Mutational analysis of an antibody Fv designed against Altered inheritance of mitochondria protein 41

The target was Altered inheritance of mitochondria protein 41 from Chaetomiaceae: MSSSKQINPPKASVMIGALANIVQRRDKTQENLAAAKKQLADMNKKNASSTVRDPVARKIQRLEAEVAGWPSTYETELKRWLLSQPSVANGTAGTTLPQEIKNEISKYLQTTRIKQIEQEVMKKQK

The starting Fv, numbered sequentially along each chain, was: VH: EVQLVESGGGLVQPGGSLRLSCAASGFNFDRYDMSWVRQAPGKGLEWVANIDLFDDSTYYLDSLKGRFTISRDNAKNSLYLQMNSLRAEDTAVYYCARDVPLRFYGFLPWGQGTLVTVSS VL: DIQMTQSPSSLSASVGDRVTITCRASQGIYNNLAWYQQKPGKAPKLLLYAASNLQHGVPSRFSGSGSGTDFTLTISSLQPEDFATYYCQQRDEKPWTFGQGTKVEIK

Backbone model:
């Protein structure tokens, strides 16, 4: 009998949607970064005070960190999904990603990195 | 069966300290984020803190940062909340929750909670 | 921080009624929303994840819809065991904030 405490393994279609949302967030962050850089450049041309420039410069630094951190964010969500699958949780099956997930993530990740992610999940599996 | 059992609640004076514990069983504890969530009497739910499954990075509600410390001991399957400089507004039932570690999922399950009362 | 506004704050309904609860986010959260049920003196119970996906063991009379900022929990035919308080929770950005709750009472 099913228990209300039992995790529903999310379908691959749900995970593909979640990965697409992470990509959409990256794209929006890149747009915001470009806008903030233009804002600071305009302020520099007008010799704005440091009081006006510094908040924009800090925003740029934060957005640059978010963009640089995107590959880790994307990969972490993928690892977390794989860890949540019953076959991995039970330690009875391999940590291989389903083909439809591989098709989606290969747009952004090299085959060698995908294999490394599977290996990292296997180590956490023990 | 998956179980989370909180303990350590009680009556404490303002300015005091208290350490809450959560004993976990029935699952691989180190594969999940863990959270504390509190509920003041007659009020809604408020997320307190989270600890990350990969590197034990901690996250707090801003108003509690510096006063509360979440930690875990994977060898003992236990989660902790150290609460310092307690105030009347910290009076609540404190829940331990297993975080299914996907942003689109949720807390499953919750413990039954432990009551903290901060009063003179 | 992302604020979650639930409405109504309470409602009275009869067994068999269709009940709709809404939750609005202060910014887009995609489908990163969970619904919980809480009965008096009990811990919350997860009902739905990813806005519309039923947790294992949750009756099919519960459904969820929405994405972006506007979300709905629907109970198609209210049962005696469904009188409880319902919470939404956004999970897009920490701090993971809850709505204020909706108490569903017997009429």
């Amino acid at each position: 009998m099913s228990s209300s405490k039992q995790i529903n393994p999310p379908k691959a279609s749900v995970m593909i949607g979640a990965l697409a949302n992470i990509v959409q967030r990256r794209d929006k962050t890149q747009e915001n970064l470009a806008a903030a850089k233009k804002q600071l450049a305009d302020m520099n041309k007008k010799n704005a005070s440091s009081t006006v420039r510094d908040p924009v410069a800090r925003k740029i630094q934060r957005l640059e960190a978010e963009v640089a951190g995107w590959p880790s964010t994307y990969e972490t969500e993928l690892k977390r999904w794989l860890l949540s699958q019953p076959s991995v949780a039970n330690g009875t099956a391999g940590t291989t990603l389903p083909q439809e997930i591989k098709n989606e993530i290969s747009k952004y990740l090299q085959t060698t990195r995908i294999k490394q992610i599977e290996q990292e999940v296997m180590k956490k599996q023990k | 069966e998956v179980q989370l059992v909180e303990s350590g609640g009680g009556l404490v004076q303002p300015g005091g300290s208290l350490r809450l514990s959560c004993a976990a069983s029935g699952f691989n504890f180190d594969r999940y984020d863990m959270s504390w969530v509190r509920q003041a009497p007659g009020k809604g739910l408020e997320w307190v803190a989270n600890i990350d499954l990969f590197d034990d990075s901690t996250y707090y509600l801003d108003s509690l940062k510096g006063r509360f410390t979440i930690s875990r001991d994977n060898a003992k399957n236990s989660l902790y909340l150290q609460m310092n400089s307690l105030r009347a507004e910290d009076t609540a039932v404190y829940y331990c929750a297993r975080d299914v570690p996907l942003r689109f999922y949720g807390f499953l399950p919750w413990g039954q909670g432990t009551l903290v009362t901060v009063s003179s | 921080d992302i604020q979650m506004t639930q409405s109504p704050s309470s409602l009275s309904a009869s067994v068999g009624d269709r009940v709709t609860i809404t939750c609005r986010a202060s910014q887009g959260i995609y489908n990163n929303l969970a619904w919980y049920q809480q009965k008096p003196g009990k811990a919350p119970k997860l009902l739905l994840y990813a806005a519309s996906n039923l947790q294992h063991g949750v009756p099919s009379r519960f459904s969820g819809s929405g994405s972006g900022t506007d979300f709905t929990l629907t109970i198609s035919s209210l049962q005696p065991e469904d009188f409880a308080t319902y919470y939404c929770q956004q999970r897009d950005e920490k701090p993971w904030t809850f709505g204020q709750g909706t108490k569903v009472e017997i009429k």

All structures and binding outcomes were predicted from modeled interfaces, and none was measured.

Round 1. Heavy D30R was combined with heavy F104Y. Asp30 had bonded to the backbone of target Lys124 and paired with Lys126, while Phe104 lay against target Pro10, Val14, Met15 and Ala18. Predicted affinity decreased, so the starting design remained the running best. Arg30 brought positive charge beside target Lys124, and Tyr104 lost Pro10 and Met15. Either charge repulsion or a hydroxyl in a nonpolar patch could have been responsible.

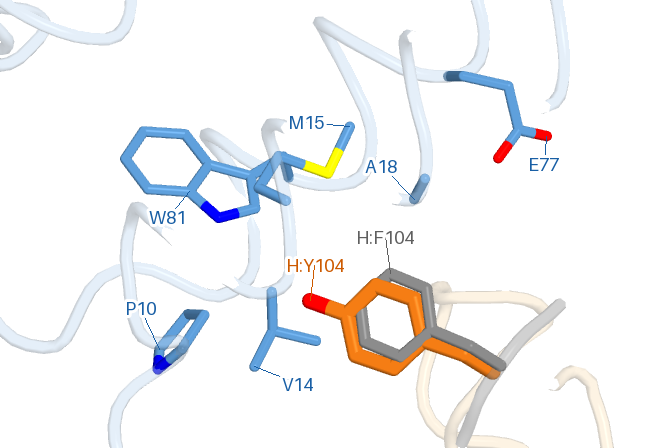
Heavy F104Y near target Pro10, Val14, Met15 and Ala18, with the old side chain gray, the new one orange and target residues blue. Each close-up shows one of several predicted models, with close polar atoms joined by dashes; a bond that most other predictions lack is treated as absent in the text.

Round 2. Heavy L53D and L102S replaced leucines that had both touched target Arg80, with Leu53 also bonding to target Lys124 and Leu102 reaching Trp81. The pair was computed to be strongly unfavorable and was discarded. No reliable complex emerged, but small polar side chains probably could not replace the hydrophobic packing.

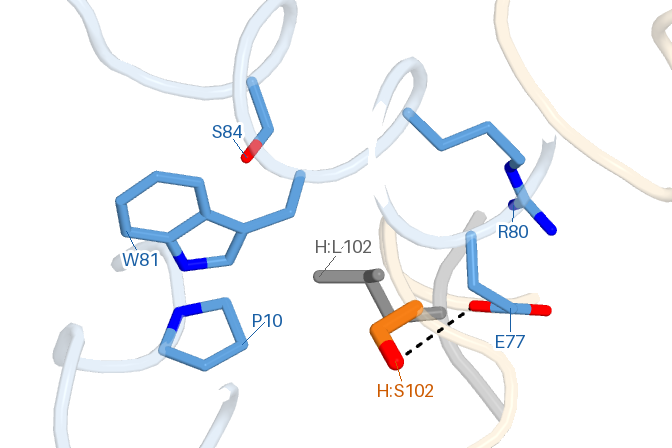
Heavy L102S near target Arg80, Trp81 and Ser84.

Round 3. The mutations were heavy R31F and light L54Y. In CDR-H1, Arg31 had hydrogen-bonded to the backbone of target Val88, Ala89 and Gln125; light Leu54 had made a backbone bond to target Asn8. Predicted affinity increased, and this variant became the running best. Phe31 spread across target Leu83, Ala89, Lys124 and Gln125, while light Tyr54 kept the backbone bond. An aromatic ring plausibly suited this partly nonpolar, lysine-flanked surface, although neither mutation was tested alone.

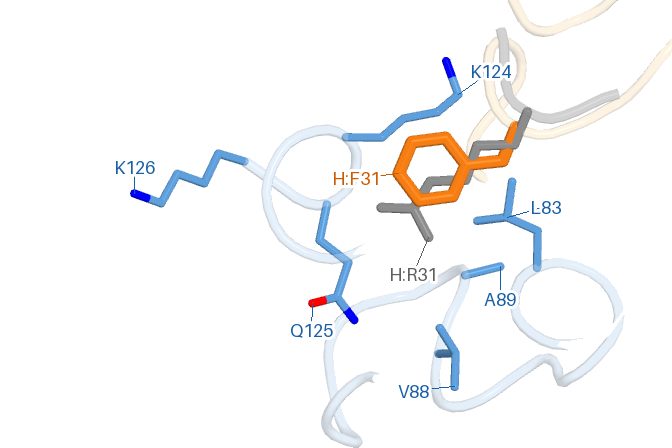
Heavy R31F near target Leu83, Ala89, Lys124 and Gln125.

Round 4. Heavy L108R altered a residue resting on target Lys5 and Ile7, and light D92G removed the salt-bridge partner of target Arg25. The variant was predicted to bind much worse and was dropped. Its placement was uncertain, though added positive charge near target Lys5 and the missing ion pair were both plausible costs.

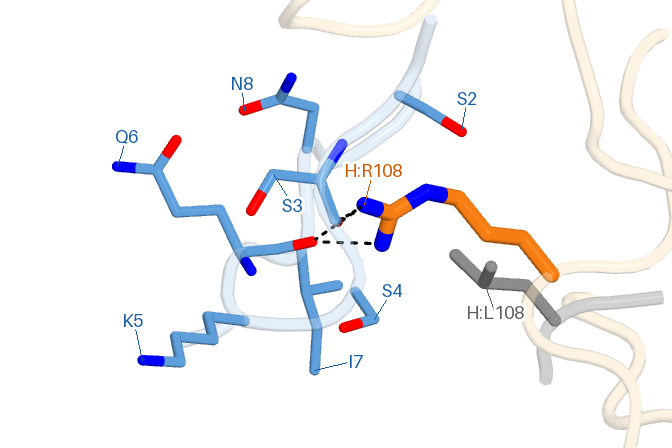
Heavy L108R near target Lys5, Gln6 and Ile7.

Round 5. Heavy F31L was paired with heavy L102F in CDR-H3, where the leucine had contacted target Arg80, Trp81 and Ser84. The predicted effect was negative, leaving the running best unchanged. Leu31 lacked the phenylalanine's contact with target Ala89. Phe102 reached target Pro10 and Met15 but left Arg80, and heavy Pro101 lost its bond to that arginine, suggesting that the larger ring disturbed the loop.

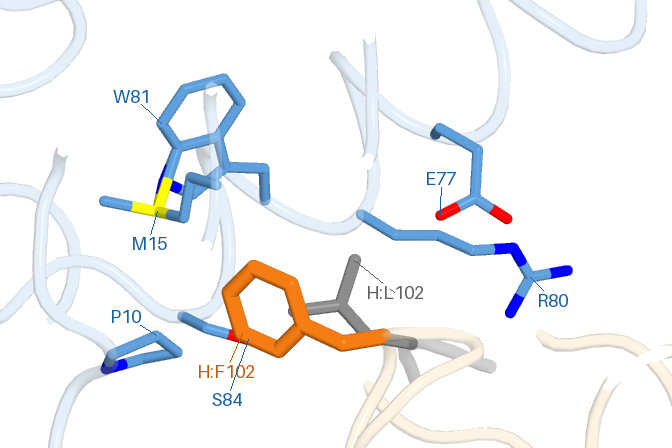
Heavy L102F near target Pro10, Met15, Arg80 and Trp81.

Round 6. Heavy L102I changed the same leucine, while light Y49W enlarged a framework residue lying on target Pro10. The combination was computed to be favorable and became the running best. Ile102 retained target Arg80, Trp81 and Ser84 and added Met15; light Trp49 covered target Asn8 and Pro10. Heavy Arg103 also gained a salt bridge to target Glu77. Isoleucine's branching may have fitted the space between the target helices, though tryptophan could also have contributed.

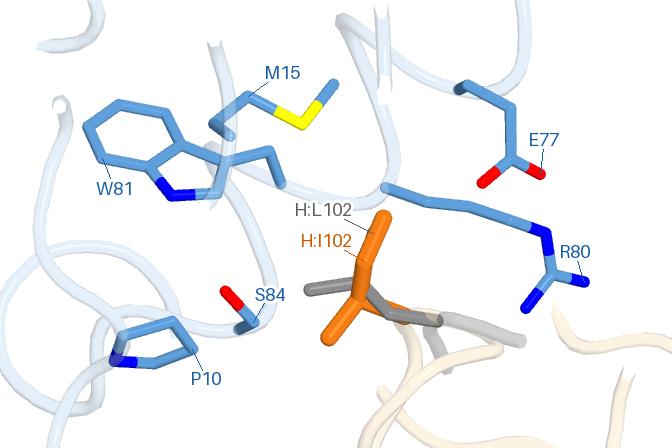
Heavy L102I near target Met15, Arg80, Trp81 and Ser84.

Round 7. Heavy F31Q replaced the ring spanning target Leu83, Ala89, Lys124 and Gln125, and light H56N replaced a histidine against target Gln6 and Asn8. Predicted affinity decreased, and neither was kept. Gln31 engaged only target Gln125, while light Asn56 merely grazed the target's N-terminal loop. The polar amides apparently supplied less packing than the rings had.

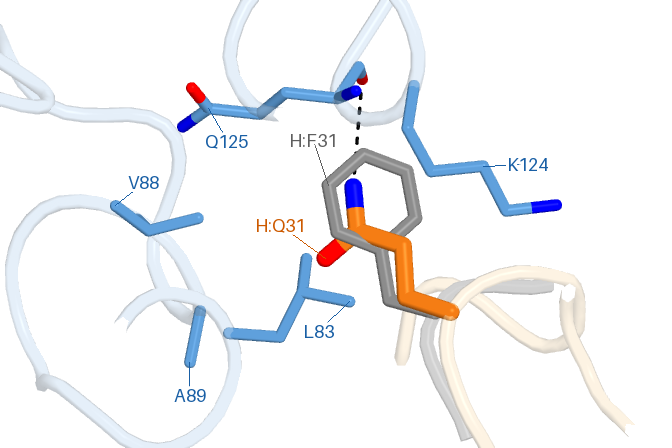
Heavy F31Q near target Leu83, Ala89, Lys124 and Gln125.

Round 8. Light Y30F and Y54E changed tyrosines that had, respectively, touched target Asn21 and made a backbone bond to Asn8. Predicted affinity was essentially unchanged, so the running best stood. Light Phe30 extended to target Gln24 and Arg25 without evident benefit. Glu54 preserved the bond, suggesting that this position worked mainly through its backbone.

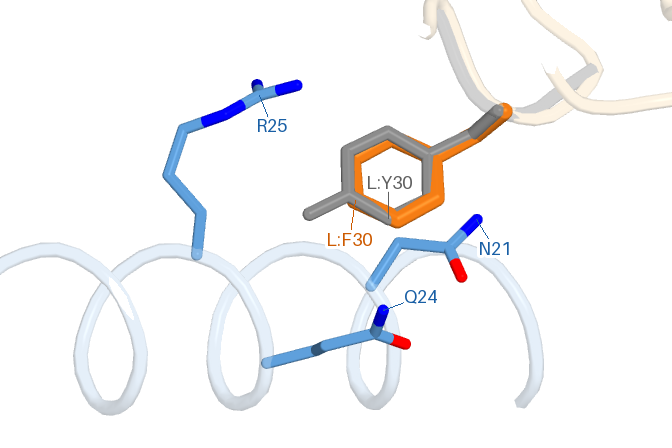
Light Y30F near target Asn21, Gln24 and Arg25.

Round 9. Heavy N28S shortened a side chain bonded to the backbone of target Ala89, and light D92V replaced the aspartate facing target Arg25. The predicted effect was strongly negative, and the pair was rejected. No dependable binding mode was obtained. As in round 4, removing light Asp92 accompanied a large decline, which implicated its salt bridge without isolating it.

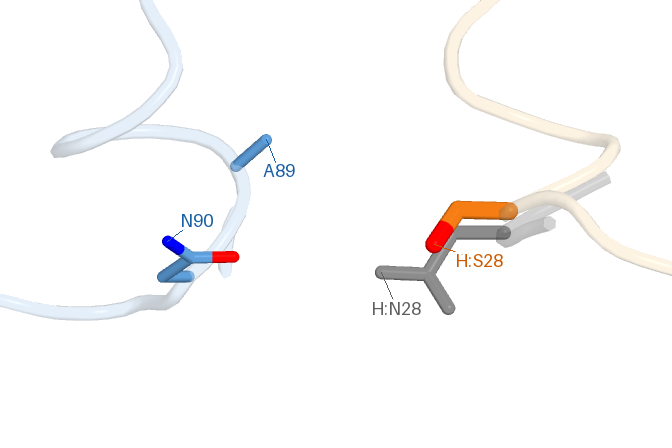
Heavy N28S near target Ala89 and Asn90.

Round 10. Heavy F31G and F104W exchanged the phenylalanines lying on the target's Leu83 and Met15 patches, respectively. Predicted affinity decreased sharply, and both were discarded. Gly31 held no persistent contact. Trp104 hydrogen-bonded to target Glu77 but lost Val14 and Met15. Removing one ring and enlarging the other probably spoiled the fit at both sites.

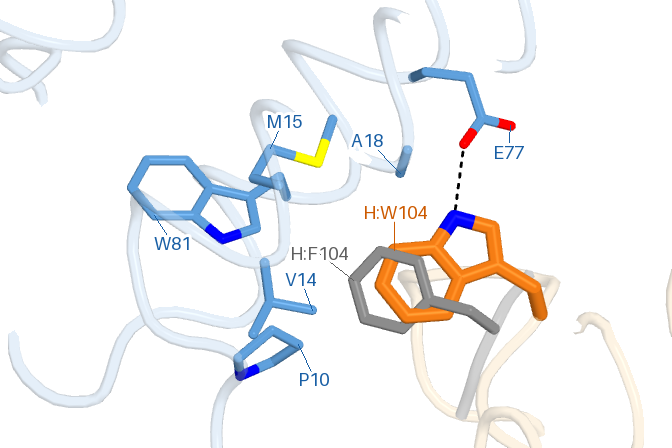
Heavy F104W near target Val14, Met15, Ala18 and Glu77.

Round 11. Heavy F31Q returned, now with heavy Y105F. Tyr105 had lain along target Ile7, Asn8 and Pro10 and bonded to the Asn8 backbone. This design was predicted to bind much worse and was set aside. The Fv shifted: Phe105 moved to target Ser87 and Val88, and heavy Glu1 and Val2 released target Lys5. Gln31 still touched target Leu83, Lys124 and Gln125. Because the decline exceeded that of round 7, the tyrosine hydroxyl may have helped fix the orientation.

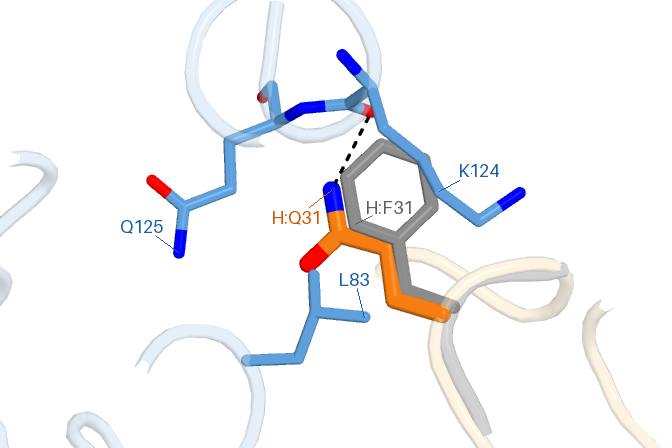
Heavy F31Q near target Leu83, Lys124 and Gln125, with the old binder laid onto the new pose.

Round 12. Heavy F31Y added a hydroxyl to the ring on target Leu83 and Ala89, while light Y30F removed one beside target Asn21. The predicted effect was neutral, and the running best was retained. Tyr31 kept most of the packing and bonded to the backbone of target Lys124 and Gln125; light Phe30 behaved as in round 8. Either ring therefore seemed adequate at heavy position 31.

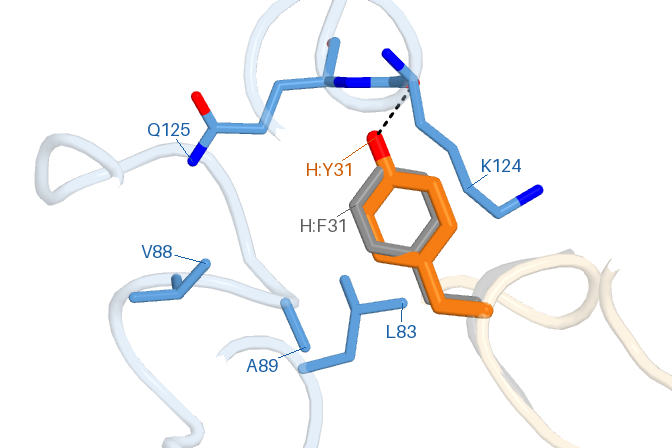
Heavy F31Y near target Leu83, Ala89, Lys124 and Gln125.

Round 13. Heavy P101D was combined with light Q55M. Pro101 had bonded to target Arg80 and nestled against it, Leu83 and Ser84; light Gln55 had bonded to the backbone of target Ser4 and Gln6. The mutations were computed to be highly unfavorable and were dropped. The complex could not be modeled convincingly, so losses of proline's rigidity and glutamine's hydrogen bonding remained tentative explanations.

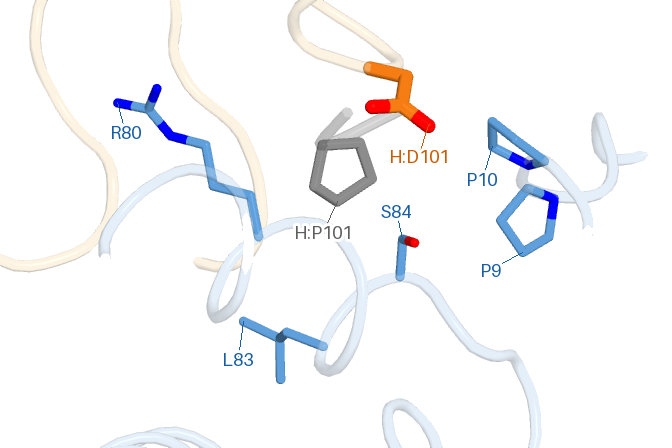
Heavy P101D near target Arg80, Leu83 and Ser84.

Round 14. Light W49Y restored the original residue beside target Asn8 and Pro10, and light H56S shrank the side chain on target Gln6 and Asn8. Predicted affinity stayed about level, and the running best held. Tyr49 kept target Pro10 and bonded to the Lys11 backbone, while Ser56 bonded to that of Gln6. Hydrogen bonds may have offset lost packing. This tolerance also pointed indirectly to heavy Ile102 in round 6.

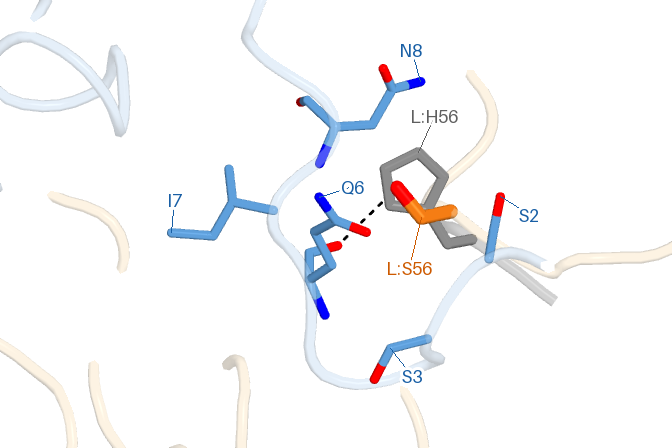
Light H56S near target Gln6, Ile7 and Asn8.

Round 15. Heavy L53W enlarged a leucine against target Leu83 and Lys124, and heavy R103D reversed a charge paired with target Glu77 but close to Arg25. Predicted affinity decreased greatly, so neither was adopted. No trustworthy arrangement was found. Repulsion from target Glu77, or crowding by the tryptophan, may have outweighed any relief near Arg25.

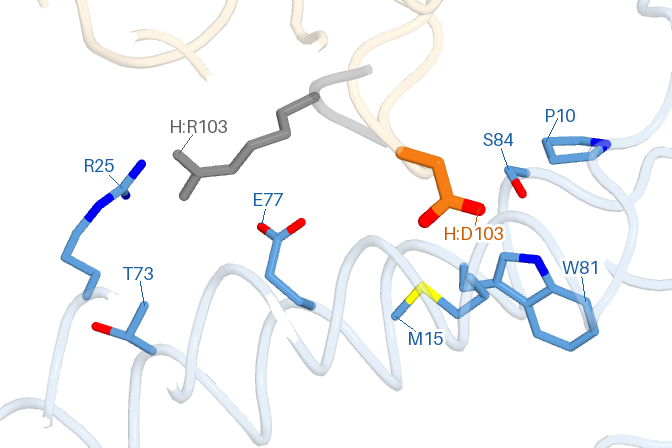
Heavy R103D near target Arg25 and Glu77, with the variant laid onto the earlier design's pose.

Round 16. Heavy F31L and P101R replaced two residues that had both leaned on target Leu83. The variant was predicted to bind worse and was not retained. Leu31 touched only target Lys124. Arg101 kept the bond to target Arg80 and added bonds to Leu83 and Ser84, but these apparently did not compensate for reduced packing, including heavy Ile102's lost contact with target Ser84.

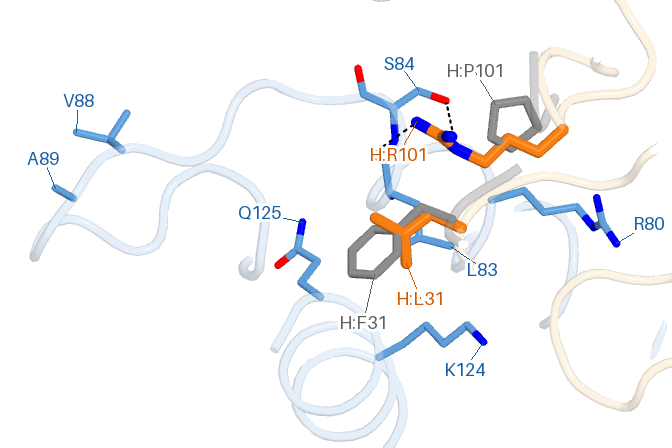
Heavy P101R and F31L near target Arg80, Leu83, Ser84, Ala89 and Lys124.

The best design overall came from round 6, carried heavy R31F and L102I with light Y49W and L54Y, and was predicted to bind better than the start: VH: EVQLVESGGGLVQPGGSLRLSCAASGFNFDFYDMSWVRQAPGKGLEWVANIDLFDDSTYYLDSLKGRFTISRDNAKNSLYLQMNSLRAEDTAVYYCARDVPIRFYGFLPWGQGTLVTVSS VL: DIQMTQSPSSLSASVGDRVTITCRASQGIYNNLAWYQQKPGKAPKLLLWAASNYQHGVPSRFSGSGSGTDFTLTISSLQPEDFATYYCQQRDEKPWTFGQGTKVEIK

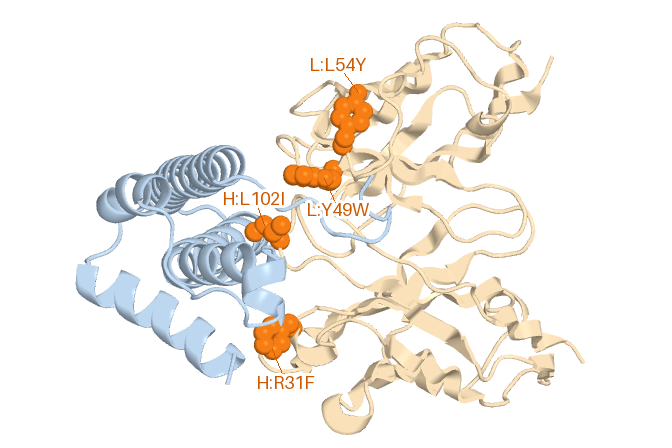
The final complex, with the target pale blue, the binder pale orange and side chains differing from the start as orange spheres.

The predictions favored well-fitted hydrophobic side chains on the heavy chain, although paired mutations left individual contributions uncertain. Position 31 suited phenylalanine or tyrosine across target Leu83, Ala89 and Lys124; every variant with leucine, glutamine or glycine there fared worse. Position 102 suited isoleucine between target Met15 and Trp81, and position 104 suited phenylalanine against Val14 and Met15. The best models also retained heavy Leu53, Pro101 and Leu108, with Tyr105 bonded to the target's N-terminal loop.

Charge pairing accompanied this packing: light Asp92 faced target Arg25, heavy Arg103 faced target Glu77, and heavy Asp33 and Asp52, which were never varied, faced target Arg80. Light positions 30, 49, 54 and 56 appeared more tolerant. The predictions argued against breaking the ion pairs, adding positive charge beside the target's lysines, or trading fitted nonpolar side chains for polar or bulkier ones, even when these offered new hydrogen bonds.